The target is a DUF2199 domain-containing protein from Stenotrophomonas.

Target sequence: MQTTRSVPLFDARCSQCGAMFAHPSLGDAVYGELLLCSVDGRQHAIVEGFSAVPAQVAALLADDPHTALWPVLAALADPPAGASWSVALHCPYCGQPDPAFQEGARCGMVEVPVARFTRCATGDLAAQVARLVDSLR

Starting binder sequence: NKEIESLAKEAEKLAEYGPEGSQKGFYYYYNKAIKIVENAKSDEDLDEAIDQLKALLKIFKRR

Predicted structure:
Amino acid sequence: MQTTRSVPLFDARCSQCGAMFAHPSLGDAVYGELLLCSVDGRQHAIVEGFSAVPAQVAALLADDPHTALWPVLAALADPPAGASWSVALHCPYCGQPDPAFQEGARCGMVEVPVARFTRCATGDLAAQVARLVDSLR
Amino acid sequence: NKEIESLAKEAEKLAEYGPEGSQKGFYYYYNKAIKIVENAKSDEDLDEAIDQLKALLKIFKRR
């Protein structure tokens, strides 16, 4: 199937609905990877920035100082079942993105799939990126 | 090249805070860009090296 990585789980509390849940975390995102979360909060995937397609997209955006890489990659990644990817965490109970999620103690480990880019892997990647840049503008 | 030196310095500063695995990925692509500079025969070659360094920074920056 799909490559997975074992990552830490952390307890969390949603500031909107008060629900307690656990979420995977990669720690600081400065390190060339990002954890995607589905907009319904129930699925996660890791984007590896130095992998083939993410690195190609970064090259296509090299001359664009205003477009962040990660929202473009979230749109290009093969989608989660029945949902869309977000660069933000989403509460699995109420769905709201919450930059104020209170992260608690590490409570375990979870296998998280590495994001695949098979839908966009054609000869028209540059055109897809250009359209996404326009829509995100 | 002054722009290349500036971009490389910014990237190395960001990589300093990353885990060892991220630093290896950084230096693999960084050294590719430096090899382009060393073999450059035109301004177009130097522009490509600049673009490679800018792409590297896109990957290492937060959202």

All structures and binding outcomes here are computed predictions; none comes from a measurement.

## Step 1: position 63

How does R63->Q alter the binder's interaction with the target?

The predicted interaction is about the same, so the starting design remains the running best. The binder's terminal arginine only grazes target A68 and W70, and glutamine finds no lasting contact. This end of the chain seems to contribute little.

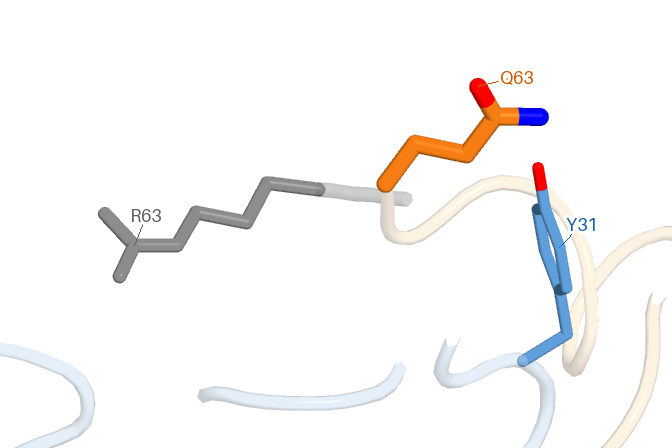
R63->Q with target Y31, showing the old side chain in gray, the new one in orange and the target in blue. Dashes in these pictures mark polar contacts in a single prediction; the description keeps to bonds found in a majority of the models.

## Step 2: position 62

Does the R62->A variant bind more tightly than the running best?

No, predicted binding is essentially unchanged, and the swap is not kept. In the binder's terminal loop, R62 brushes target V30 and W70, whereas alanine settles against target L69 and W70. Binder F26 and Y29 also gain contacts, without any clear benefit.

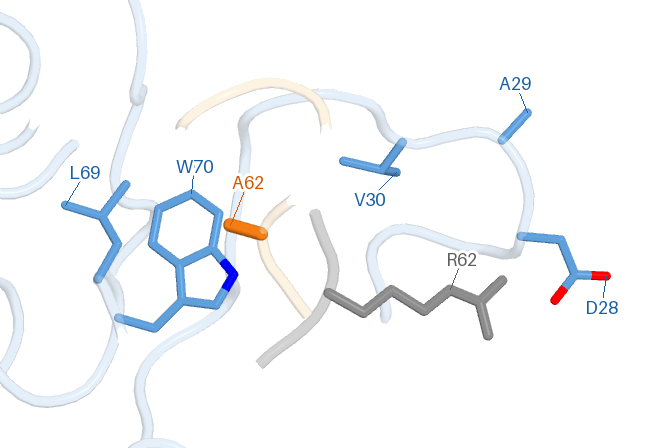
R62->A with target V30, L69 and W70.

## Step 3: positions 29 and 55

Does Y29->M + A55->I leave binding intact?

Yes, it is predicted to be essentially untouched, and the running best stays. On binder helix 2, methionine keeps tyrosine's contact with target F50 but loses the hydrogen bond to its backbone. On helix 3, alanine meets target A58 and A59, while isoleucine meets only A59. Binder K54 also loses contact with target A62.

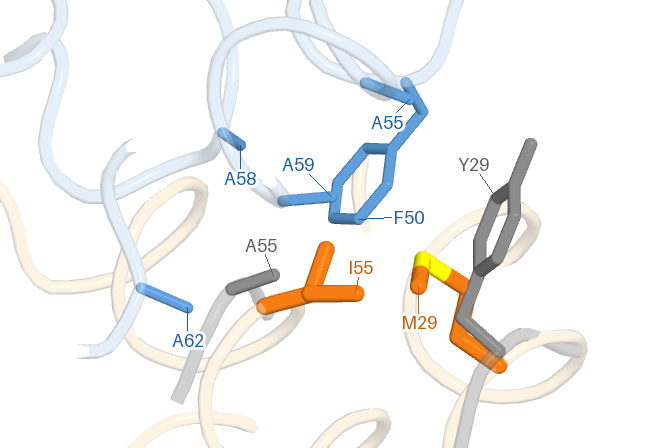
Y29->M + A55->I with target F50, A58 and A59.

## Step 4: position 18

Does G18->L compromise recognition of the target?

No, predicted recognition improves greatly, and this becomes the running best. Glycine, in the loop after binder helix 1, hardly reaches target Y31. Leucine lies against target Y31 and F50, so having a side chain to cover some of this aromatic surface probably helps. Binder S22 also trades its hydrogen bond to the target's Y31 backbone for one to E33, and binder F26 gains contact with target F50.

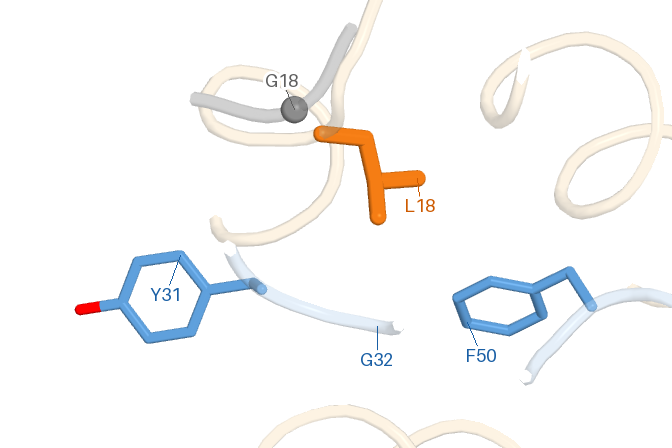
G18->L with target Y31, G32 and F50.

## Step 5: position 56

Which binds more strongly, the L56->P variant or the running best?

The running best does, by a wide predicted margin, and it stays. Binder L56 rests against target F50 from helix 3, while the proline variant cannot be placed reliably on the target. Proline lacks the backbone NH that a helix needs for hydrogen bonding, so it probably distorts helix 3.

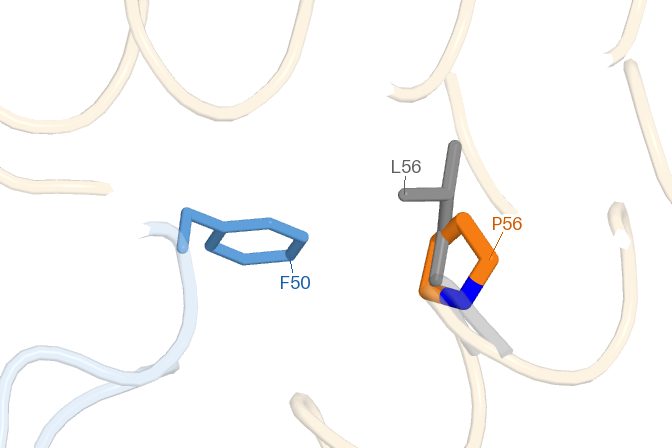
L56->P with target F50.

## Step 6: position 55

Is A55->H any cause for concern?

Yes, binding is predicted to worsen sharply, and the swap is dropped. Binder A55 sits against A58 and A59 of a target helix, and with histidine the binding arrangement becomes uncertain. Since isoleucine is tolerated in step 3, the trouble may be histidine's rigid, polar ring in a close gap between helices.

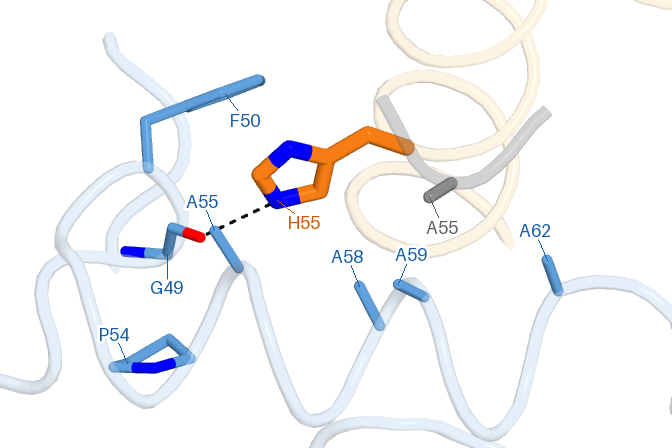
Binder A55->H with target F50, A55, A58 and A59.

## Step 7: positions 59 and 62

What does I59->L + R62->Y do to the interaction?

The predicted interaction is greatly diminished, and neither swap is kept. Binder I59 fills a largely nonpolar patch formed by target G32, G49, F50, A55, A58, L69 and W70, while binder R62 only skims W70. The variant has no dependable docking position. Leucine's different branching or tyrosine's bulk could be responsible, but this step cannot separate them.

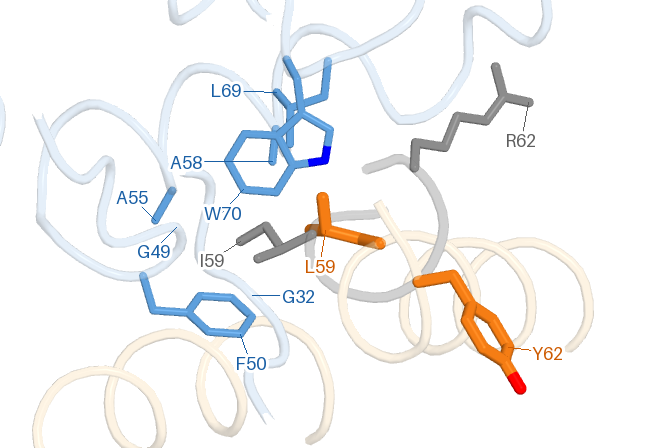
I59->L + R62->Y with target G32, F50, A58, L69 and W70.

## Step 8: position 62

Is binding tighter with R62->L than in the running best?

No, it is predicted to be much weaker, so arginine stays. Leucine makes fuller contact with target W70 than arginine does, while binder I59 loses its own contact with that ring. These modest changes do not explain so large a drop.

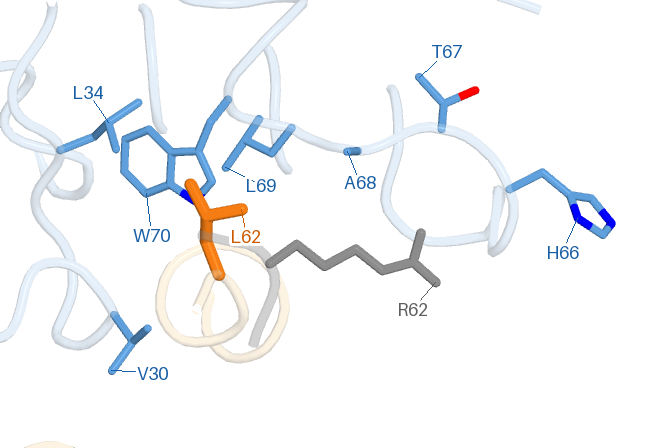
R62->L with target V30, L69 and W70.

## Step 9: positions 19 and 21

Does binding hold up with P19->N + G21->R?

Yes, it is predicted to improve, and both swaps join the running best. Binder loop residue P19 has only slight contact with target Y31, whereas asparagine hydrogen-bonds to target E33. On helix 2, binder G21 has no steady partner, but arginine forms a salt bridge with target E48 and lies against target R5, despite their like charges. Binder R62 also gains a hydrogen bond to the target's V30 backbone. Pairing with the two glutamates plausibly helps, though neither swap can be credited alone.

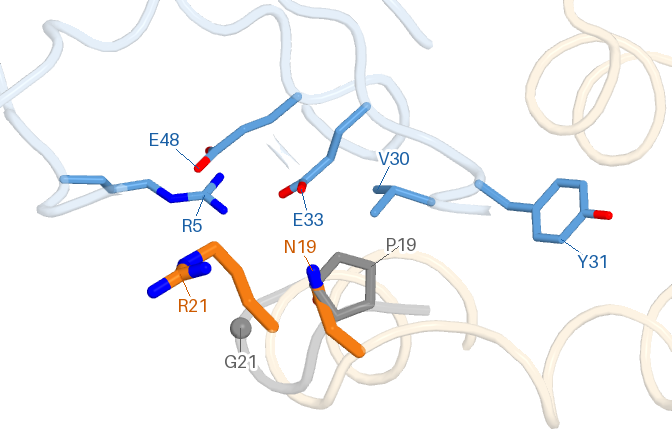
P19->N + G21->R with target R5, Y31, E33 and E48.

## Step 10: position 59

Is recognition of the target compromised by I59->Y?

Yes, predicted recognition suffers badly, and isoleucine stays. Binder I59 nestles among target residues including G32, F50, A58 and L69, while the tyrosine variant has no convincing placement. A long aromatic side chain with a polar tip probably fits poorly in this snug, nonpolar site.

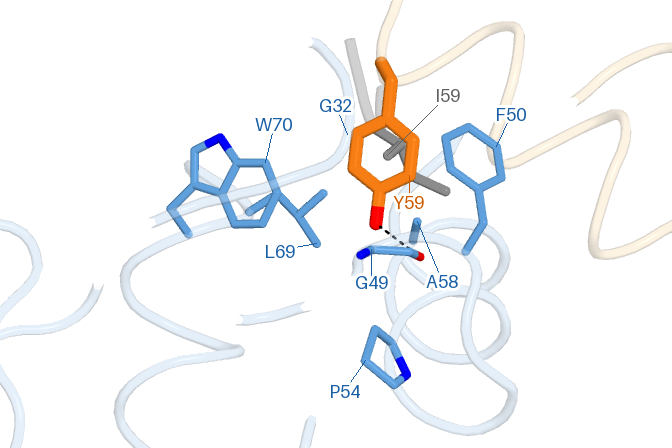
I59->Y with target G32, G49, F50, A58 and L69.

## Step 11: positions 51 and 54

How does D51->I + K54->I rank against the running best?

The running best is predicted to bind more strongly and is retained. On binder helix 3, D51 and K54 each lightly touch target A62. In the variant, I51 meets target A55 and Q56, and I54 meets target A59, but the whole binder shifts. Its R21 gains a salt bridge with target D28, while its Y17 and L18 leave the target's Y31 and F50 surface. The new contacts apparently fail to repay that loss.

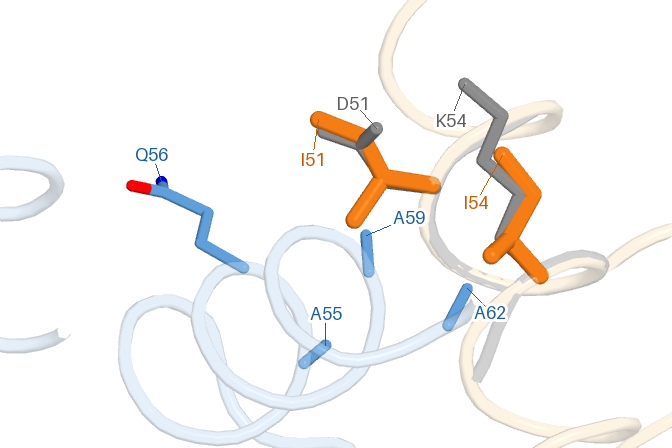
D51->I + K54->I with target A55, Q56, A59 and A62.

## Step 12: positions 18 and 60

Should a designer worry about L18->S + F60->L?

No, the pair seems to leave predicted binding alone, and the running best stays. Binder L18 and helix 3 residue F60 each touch target Y31 and F50. Afterward, serine keeps Y31 and leucine keeps F50. Binder L14 also reaches target Y31, and binder N19 forms a backbone hydrogen bond with target A29. These gains may offset the losses, which extend to binder Y29 and I59.

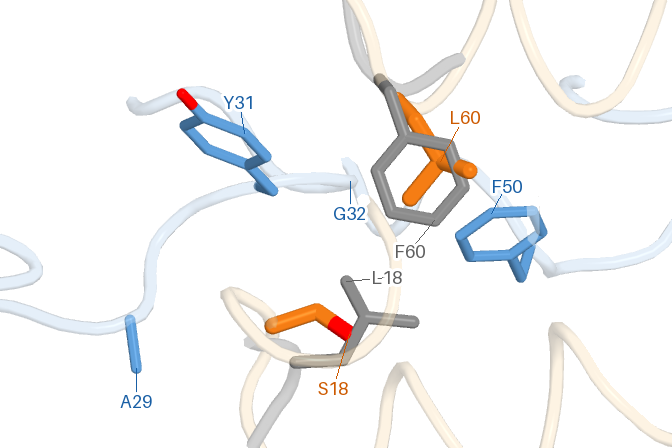
L18->S + F60->L with target A29, Y31 and F50.

## Step 13: positions 18 and 22

How does L18->S + S22->R change the interaction?

It is greatly diminished in the prediction, and both swaps are dropped. Binder L18 covers target Y31 and F50, while S22 on binder helix 2 sits at the edge of contact with target Y31, E33 and F50. No reliable complex emerges for the variant. Serine at position 18 is tolerated in step 12, which suggests crowding by arginine, although that swap is not tested alone.

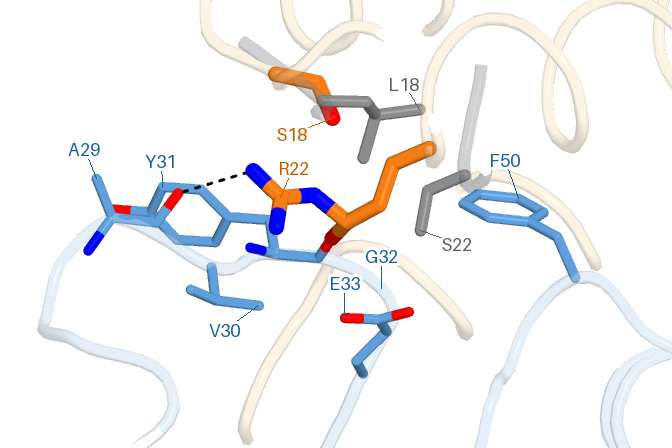
L18->S + S22->R with target Y31, E33 and F50.

## Step 14: position 21

Does R21->K make the binder hold the target more tightly?

No, modelled binding is about the same, and arginine stays. Lysine preserves the salt bridge with target E48, while losing both the contact with target R5 and the close approach to its like charge. Either positive side chain appears to serve.

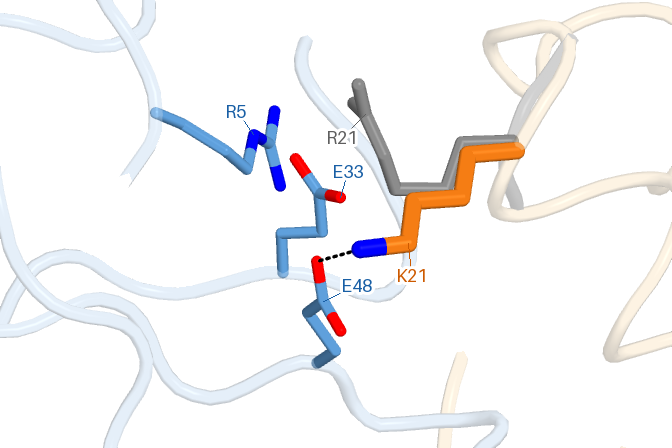
R21->K with target R5, E33 and E48.

## Step 15: positions 55 and 60

Is binding preserved with A55->F + F60->W?

No, predicted binding is severely impaired, and the running best stands. Binder A55 fits against target A58 and A59, and binder F60 against target Y31 and F50. With both enlarged, the binder cannot be positioned with confidence. Crowding along helix 3 is plausible, and either swap could cause it.

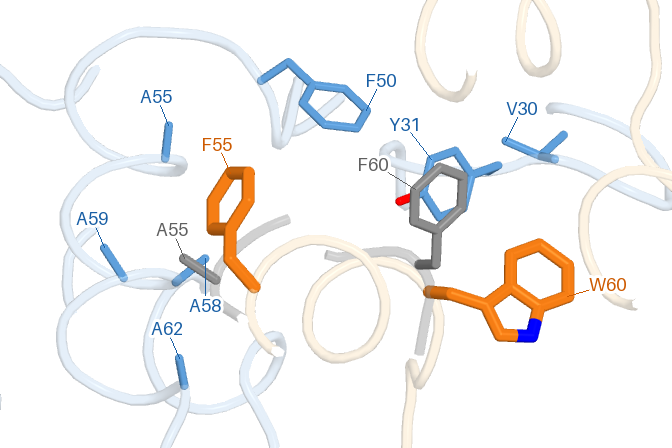
Binder A55->F + F60->W with target Y31, F50, A58 and A59.

## Step 16: position 62

Does R62->A compromise recognition when made on the present running best?

No, predicted recognition improves, and the swap is carried forward. Arginine's hydrogen bond to the target's V30 backbone goes, but alanine tucks against target L69 and W70 and makes a backbone hydrogen bond to W70. Binder D51 and K54 gain contact with target A62, while binder K58, I59 and F60 give up some contacts. The same swap is neutral in step 2, where the bond to W70 is absent, so its value seems to depend on the rest of the binder.

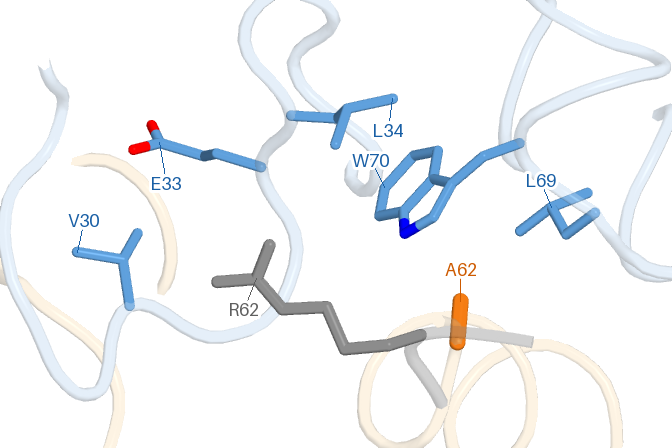
R62->A with target V30, L34, L69 and W70.

## Step 17: positions 51 and 52

Between D51->K + Q52->W and the running best, which binds more strongly?

The variant is predicted to be stronger and becomes the running best. Binder D51 touches target A62 but lies near the like charge of target D63; lysine removes that pairing and meets target A59. Binder Q52 scarcely reaches A59, whereas tryptophan spreads over target A55, Q56 and A59. Less repulsion, broader packing or both may outweigh binder Y29's lost contacts with target F50, S51 and A52.

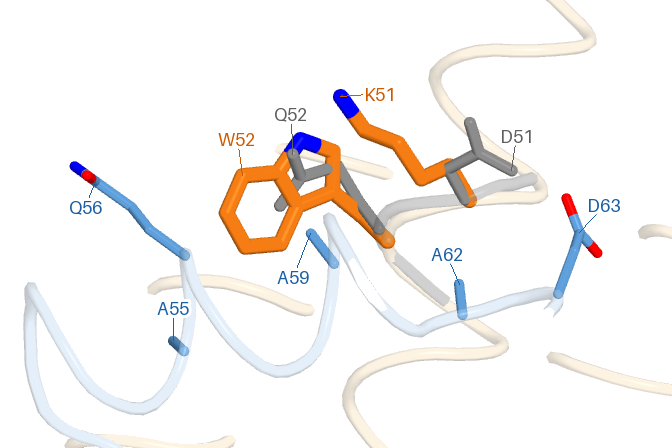
D51->K + Q52->W with target A55, Q56, A59 and D63.

## Step 18: position 55

Is there reason to worry about A55->F on its own?

Yes, binding is predicted to be far worse, and alanine stays. Its close fit with target A58 and A59 gives way to an uncertain complex, so this swap needs no help from F60->W to cause a large loss. Together with the histidine result, this suggests that a ring does not fit here.

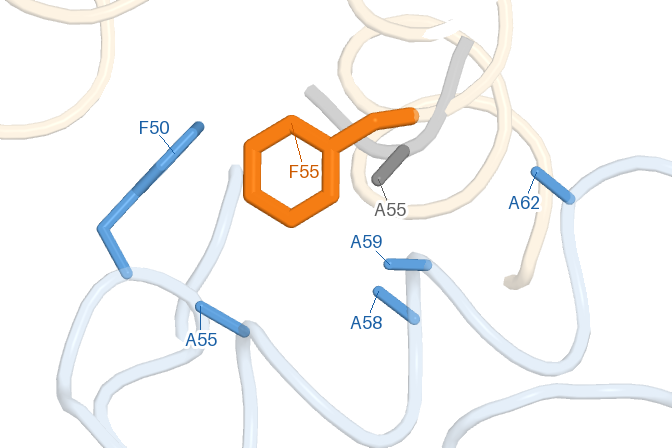
Binder A55->F with target F50, A55, A58 and A59.

## The resulting design

The overall best carries G18->L + P19->N + G21->R + D51->K + Q52->W + R62->A. It is predicted to bind far better than the start, and its interface is modelled with confidence.

Final binder sequence: NKEIESLAKEAEKLAEYLNERSQKGFYYYYNKAIKIVENAKSDEDLDEAIKWLKALLKIFKAR

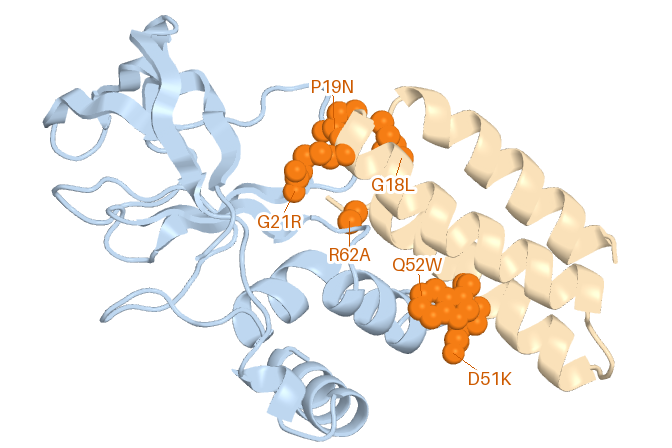
The whole final complex, with the target in pale blue, the binder in pale orange and side chains that differ from the start as orange spheres.

## What does this target want from a binder?

The predictions favor covering target Y31 and F50 with mostly nonpolar side chains, here binder Y17, L18, F26, L56 and F60, with I59 filling the neighboring patch. They favor alanine at binder position 55, facing target A58 and A59, and, in the later background, alanine at position 62 against target L69 and W70.

Around that core, they favor hydrogen bonds from binder N19 and S22 to target E33, and arginine or lysine at position 21 for target E48. Binder K51 and W52 are favored as a pair along the target helix, while binder K54 forms a salt bridge with target D63 and binder K58 hydrogen-bonds to the target's D64 backbone.

On the binder, the predictions disfavor proline at 56, rings at 55, tyrosine at 59 and leucine at 62. They also disfavor I59->L + R62->Y, L18->S + S22->R and D51->I + K54->I, the last of which gains nonpolar contacts while losing coverage of target Y31 and F50.